# Minibinder variants against KpsF

The target is the polysialic acid capsule synthesis protein KpsF from Enterobacteriaceae.

Target sequence: MFLPVQLDASFKTVIQRITSGCQGMVMVEDAEGGLAGIITDGDLRRFMEKEDSLTSATAAQMMTREPLTLPEDTMIIEAEEKMQKHRVSTLLVTNKANKVTGLVRIFD

Starting binder sequence: GPRIALADAFDLNPADPDGLREAIRRLQRDADGNPADAELSVVRVELDRDRPTVTFRRGRRTLEVEPFRPRRAQ

A model of the two together, with the target as the first chain:
Amino acid sequence: MFLPVQLDASFKTVIQRITSGCQGMVMVEDAEGGLAGIITDGDLRRFMEKEDSLTSATAAQMMTREPLTLPEDTMIIEAEEKMQKHRVSTLLVTNKANKVTGLVRIFD
Amino acid sequence: GPRIALADAFDLNPADPDGLREAIRRLQRDADGNPADAELSVVRVELDRDRPTVTFRRGRRTLEVEPFRPRRAQ
Repeated sequence: MFLPVQLDASFKTVIQRITSGCQGMVMVEDAEGGLAGIITDGDLRRFMEKEDSLTSATAAQMMTREPLTLPEDTMIIEAEEKMQKHRVSTLLVTNKANKVTGLVRIFD
Repeated sequence: GPRIALADAFDLNPADPDGLREAIRRLQRDADGNPADAELSVVRVELDRDRPTVTFRRGRRTLEVEPFRPRRAQ
């Protein structure tokens, strides 16, 4: 199950969610339940390398804002082409209200 | 070829077996049995969820399209 975190989620919560989600990332929701950003293993690692203390860290501080996504009305073939062009193997799918409705994964 | 959107894969309904069969058929083939998109085929539909996960193949690549459950559905 892929569960989001809120903007004010703690570092510990983010770690727990990334570990339990098995996707190597977690989505961050804003107050309206829309997509605010994502936190990948890389984001987490980079944050830990630059911060002296993690006890007050929040998801908003760790996340990549404006992540690449797929609109829900994207054609399947266009989605594949976009993911290949940007060299990504997983993208979140969003609707017109900026809510995440699913994901797409690519495999060879 | 037909234009199959991500949302179309999300709209499959496992609680309606006749409708589900027809929807899968439409994703794979037109009315004459030809592929709906010669470059794109459905290779798996996982039915053990509220909304099926659909796996497509295009050439050597596989695309897995997974819907999320609504947090508070309906």

All structures described here, and every gain, loss or tie, are computed estimates rather than measurements.

## The third strand and first helix

Mutating binder arginine 61 to glutamate leaves predicted affinity about level with the starting design, which remains the reference. On the third strand, Arg61 forms a salt bridge with target Glu80 and a hydrogen bond with target Gln84. Glutamate keeps the hydrogen bond but puts a like charge beside Glu80. Binder Arg58, already paired with Glu80, now also packs against it, which may compensate.

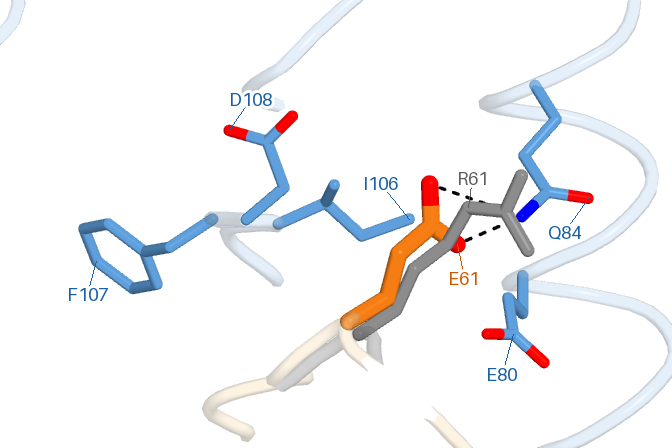
Arginine 61 to glutamate near target Glu80 and Gln84, with the old side chain gray, the new one orange and target residues blue. Here and below, any dashes link polar atoms that lie close in one sampled model; the text counts only contacts that most of the models share.

Changing leucine 6 to tyrosine is disfavored by the calculation. From the binder's first helix, Leu6 contacts target Leu70, Glu72, Ala79, Val93 and Val104 and makes a backbone hydrogen bond with Thr74. Tyrosine loses Leu70, Ala79 and that bond, suggesting that its rigid ring fits this largely nonpolar pocket poorly.

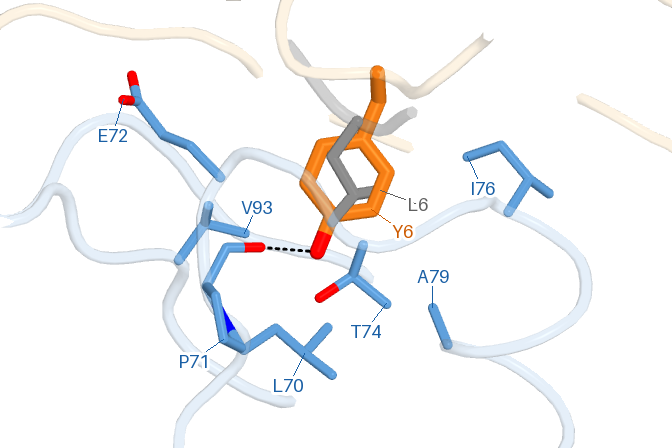
Leucine 6 to tyrosine among target Leu70, Glu72, Thr74, Ala79 and Val93.

A variant combining leucine 6 to threonine, phenylalanine 10 to leucine, arginine 61 to isoleucine and glutamate 64 to aspartate scores far below the reference. It cannot be placed reliably on the target. In the reference, binder Phe10 covers target Val93, Thr101 and Gly102, while binder Glu64 joins target Arg105 through a backbone hydrogen bond and a salt bridge. Shortening several contacting side chains may undermine the fit, but no single mutation can be blamed.

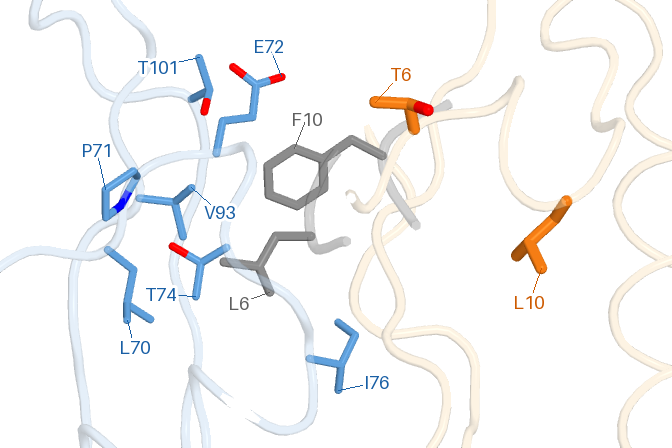
Leucine 6 to threonine and phenylalanine 10 to leucine, overlaid on the earlier pose near target Leu70, Val93 and Thr101.

## The loops and adjoining strands

With isoleucine 4 to phenylalanine and phenylalanine 68 to tyrosine, the modelled interface is about as good as before. Binder Phe4 retains the packing and backbone hydrogen bond with target Ile76. Binder Tyr68 exchanges target Phe2 and Gly102 for Met1 and Met27, while keeping Val100, Thr101 and the backbone bond to Thr101. The preserved backbone bonds may explain this tolerance, although the pair is not adopted.

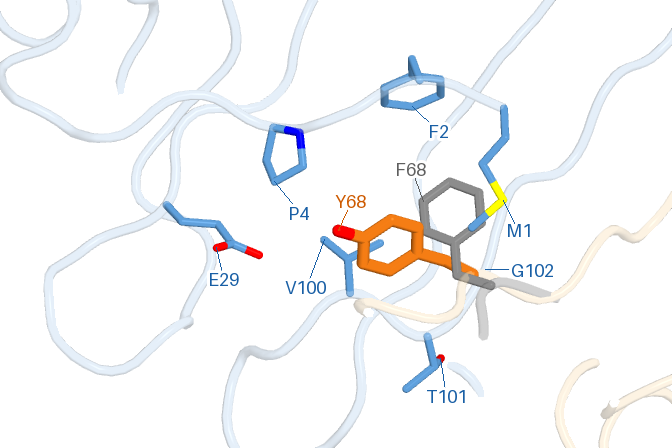
Phenylalanine 68 to tyrosine beside target Met1, Phe2, Val100 and Thr101.

Predicted affinity decreases sharply for leucine 6 to methionine, phenylalanine 56 to leucine, leucine 63 to glycine and proline 67 to threonine together. No dependable binding geometry emerges. In the reference, binder Phe56 rests against target Ile76 and binder Leu63 against target Glu80, while binder Pro67 only grazes the target. Glycine removes a side chain and tends to destabilize strands, one possible cause among several.

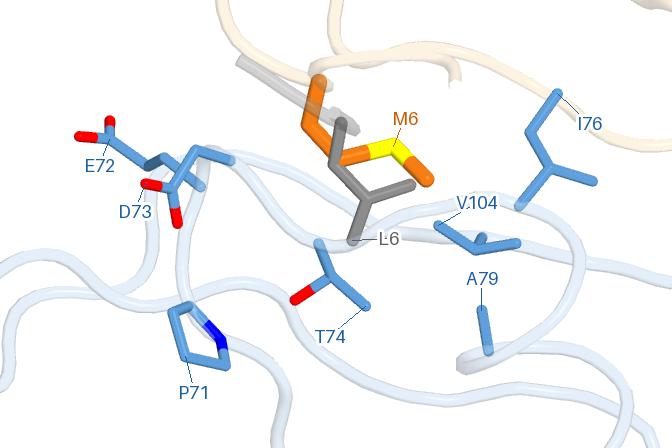
Leucine 6 to methionine near target Glu72, Thr74, Ile76 and Val104.

Arginine 3 to proline is favored by the calculation and becomes the reference. This residue in the binder's N-terminal loop keeps its contact with target Met75 but gives up a salt bridge with Glu78. The contacts do not explain the gain; proline may stiffen the loop just ahead of its backbone bond to target Ile76.

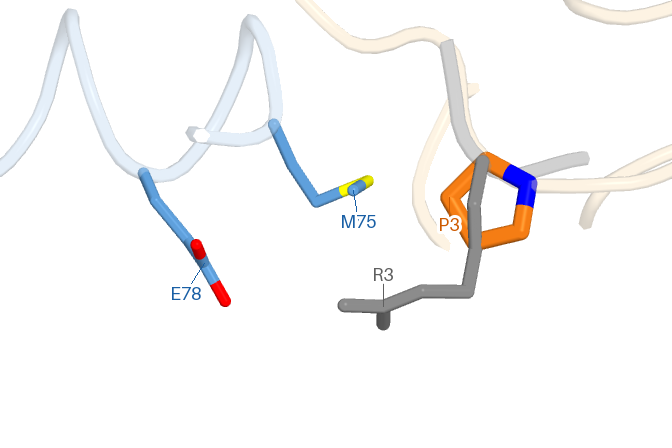
Arginine 3 to proline beside target Met75 and Glu78.

The modelled interface improves with isoleucine 4 to leucine and proline 67 to asparagine, and both are carried forward. Binder Leu4 engages target Ile76 as isoleucine does, and Asn67 only brushes target Thr101. Elsewhere, binder Glu64 gains contact with target Phe107, and binder Arg69 forms a salt bridge with target Glu72. Removing proline may let the third strand settle differently, but the two contributions are not separated.

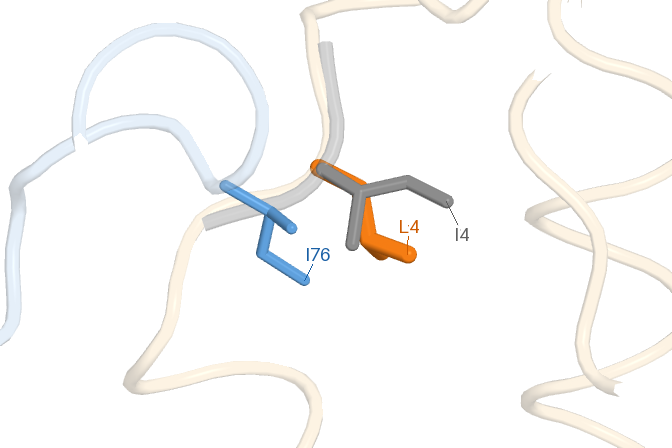
Isoleucine 4 to leucine against target Ile76.

## The helices and surrounding scaffold

Alanine 9 to isoleucine with alanine 15 to proline scores above the reference and replaces it. Neither alanine contacts the target steadily. Ile9 reaches from the binder's first helix to target Ile76, while Pro15 sits in a loop without target contacts. Binder Ala36 gains target Ile77, although some contacts disappear, including binder Phe10 with target Thr101. Added nonpolar burial and a stiffer loop are both plausible contributors.

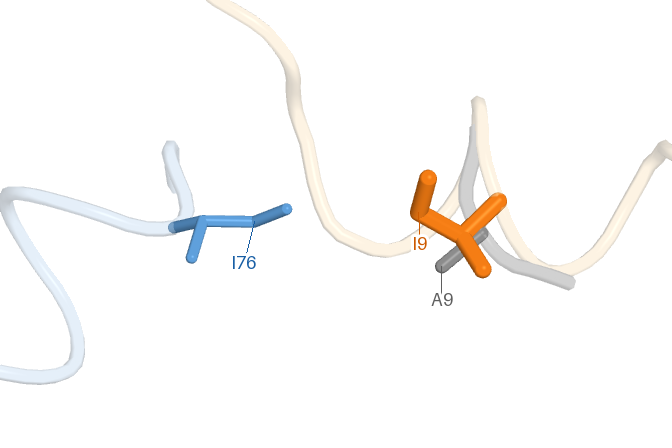
Alanine 9 to isoleucine next to target Ile76.

Predicted affinity increases when arginine 25 to glutamate, alanine 38 to proline, valine 43 to alanine and threonine 53 to valine are combined, giving a new reference. These sites lie in the binder's second helix, a loop, and its first and second strands, and none contacts the target steadily before or after. Binder Leu6 gains target Ile76 and Phe10 regains target Thr101, while binder Ala36 and Leu40 lose target Ile77 and Phe56 loosens from Ile76. The benefit presumably comes indirectly, through the fold.

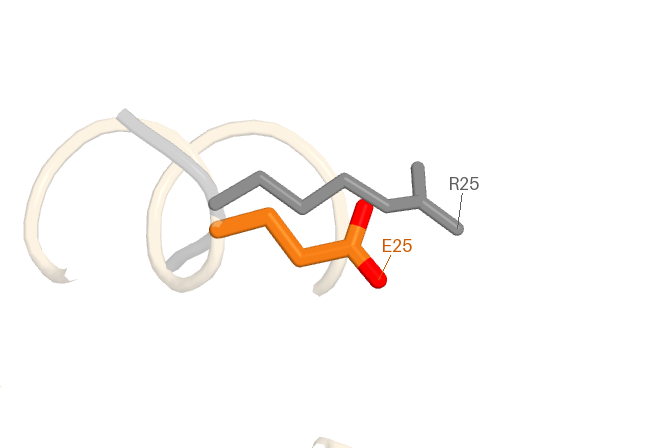
Arginine 25 to glutamate, with no target residue close enough to draw.

## The strands facing the target helix

With phenylalanine 56 to aspartate and arginine 58 to lysine, the modelled interface deteriorates severely. On the binder's second strand, Phe56 lightly contacts target Ile76, and Arg58 lies against target Ile77 and forms a salt bridge with Glu80. Neither replacement holds a steady contact, and binder Leu40 and Arg61 also lose packing against this helix. Aspartate may disrupt a nonpolar part of the fold, or lysine may be a poor substitute for arginine's longer reach.

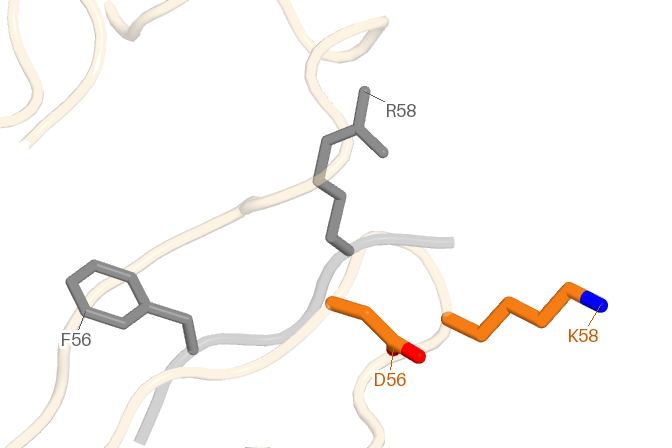
Arginine 58 to lysine and phenylalanine 56 to aspartate, with the old binder overlaid on the new pose and no target residue close enough to draw.

The combination of leucine 4 to proline, leucine 6 to methionine, leucine 63 to tyrosine and glutamate 66 to valine is strongly disfavored by the calculation. Proline has no amide hydrogen, and binder Pro4 loses the backbone bond to target Ile76. Binder Met6 keeps its backbone bonds but no longer packs against target Glu72 or Ile76. Binder Tyr63 adds a hydrogen bond to target Glu80, and Val66 keeps the backbone bond to target Leu103. The disrupted N-terminal contacts are a likely, though unisolated, cause.

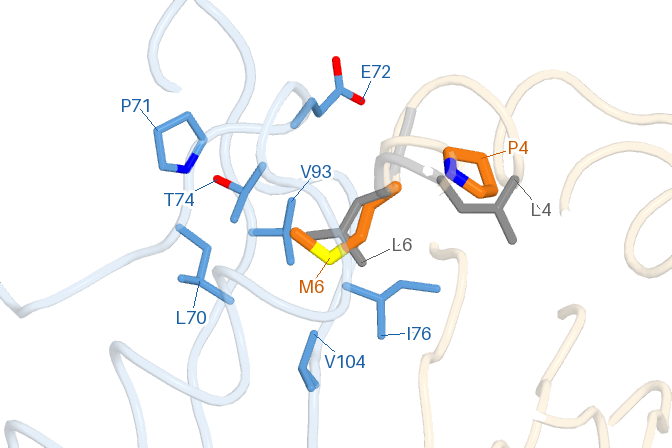
Leucine 6 to methionine and leucine 4 to proline near target Leu70, Glu72, Thr74 and Ile76.

## The target's N-terminus and the binder periphery

Arginine 49 to asparagine has essentially no effect on predicted affinity and is not retained. This binder loop residue loses its contact with target Met1, which therefore appears to contribute little.

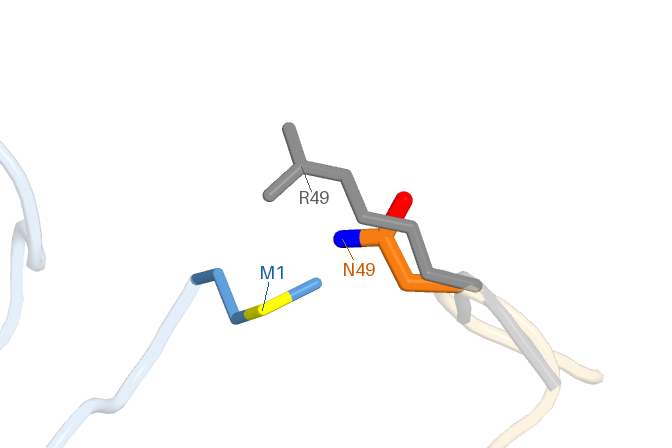
Arginine 49 to asparagine near target Met1.

Arginine 51 to phenylalanine scores level with the reference, which stays in place. Binder Arg51, on the second strand, only skims target Met1 and Phe2. The aromatic ring finds no steady partner, although neighboring binder Asp50 picks up Met1.

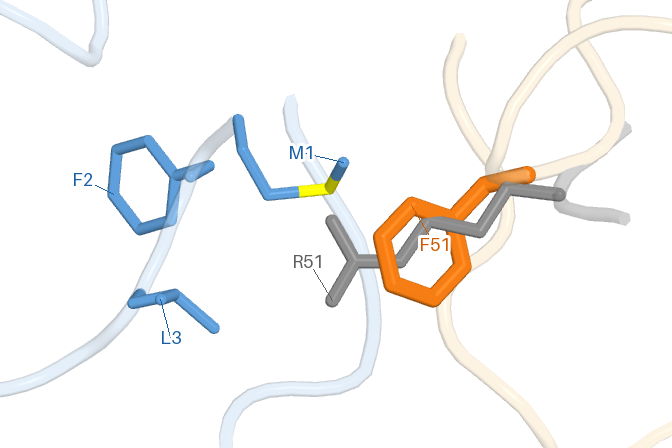
Arginine 51 to phenylalanine near target Met1, Phe2 and Leu3.

Glycine 1 to serine, aspartate 11 to arginine, leucine 12 to isoleucine and glutamine 28 to leucine are jointly neutral in the calculation and are not kept. None of these loop and helix positions contacts the target steadily in either form. Binder Arg69 trades its salt bridge with target Glu72 for a hydrogen bond to the backbone of target Val100.

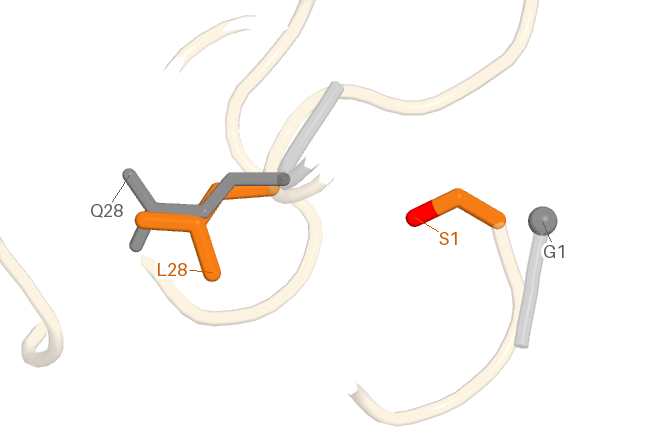
Glycine 1 to serine and glutamine 28 to leucine, with no target residue close enough to draw.

## The loops flanking the strands

Predicted affinity decreases with asparagine 67 to lysine and arginine 69 to aspartate. Binder position 67 stays marginal to the interface, but Asp69 loses both the salt bridge with target Glu72 and the contact with Thr101. Binder Ile9 also leaves target Ile76. A short acidic side chain probably suits the vicinity of Glu72 poorly, though the lysine may also contribute.

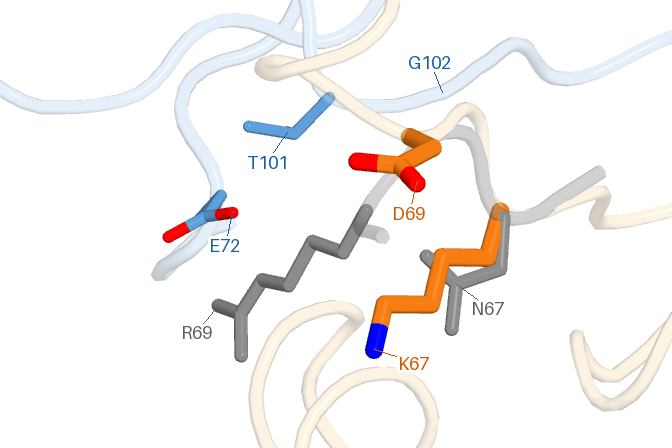
Arginine 69 to aspartate and asparagine 67 to lysine near target Glu72, Thr101 and Gly102.

Leucine 40 to phenylalanine scores below the reference. Both side chains reach target Ile76 from a binder loop; elsewhere, binder Leu63 gains target Ile106 and binder Arg69 loses target Thr101. These shifts offer no clear explanation, though the larger ring may crowd its neighbors.

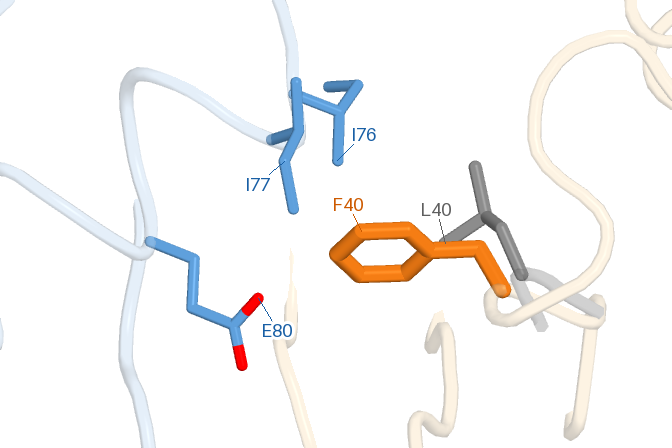
Leucine 40 to phenylalanine near target Ile76, Ile77 and Glu80.

## The resulting interface

The best design carries Pro3, Leu4, Ile9, Pro15, Glu25, Pro38, Ala43, Val53 and Asn67. It scores far above the start, and its interface is predicted with confidence.

Final binder sequence: GPPLALADIFDLNPPDPDGLREAIERLQRDADGNPADPELSVARVELDRDRPVVTFRRGRRTLEVENFRPRRAQ

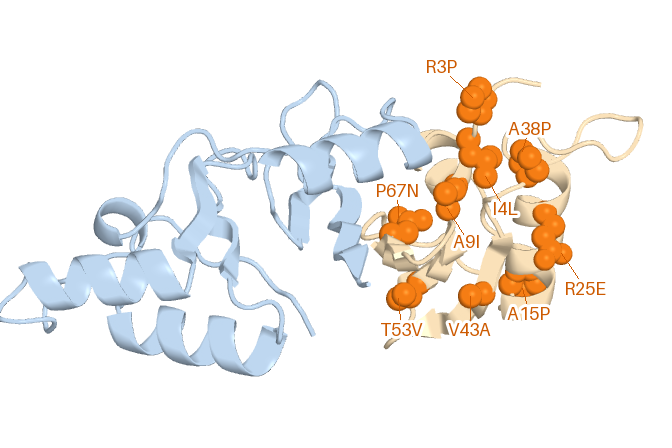
The final complex, with the target pale blue, the binder pale orange and side chains that differ from the start shown as orange spheres.

The predictions favor aliphatic side chains at binder positions 4, 6, 9 and 40 around target Ile76, with Leu6 also reaching target Leu70, Val93 and Val104, and proline at position 3 beside target Met75. The best design keeps aromatic residues at binder positions 10 and 68 near target Thr101. It also preserves backbone hydrogen bonds from the binder's N-terminal segment to target Glu72, Thr74 and Ile76, and from binder residues 62, 64, 66 and 68 to target Phe107, Arg105, Leu103 and Thr101.

Its charged contacts pair binder Arg58 with target Glu80, Arg69 with target Glu72 and Glu64 with target Arg105, while binder positions 49, 51 and 61 tolerate the substitutions tried. The predictions argue against tyrosine at binder position 6 and phenylalanine at 40. With less certainty, because these appear only in combinations, they also discourage proline at 4, threonine or methionine at 6, glycine at 63, lysine at 58 and aspartate at 56 or 69.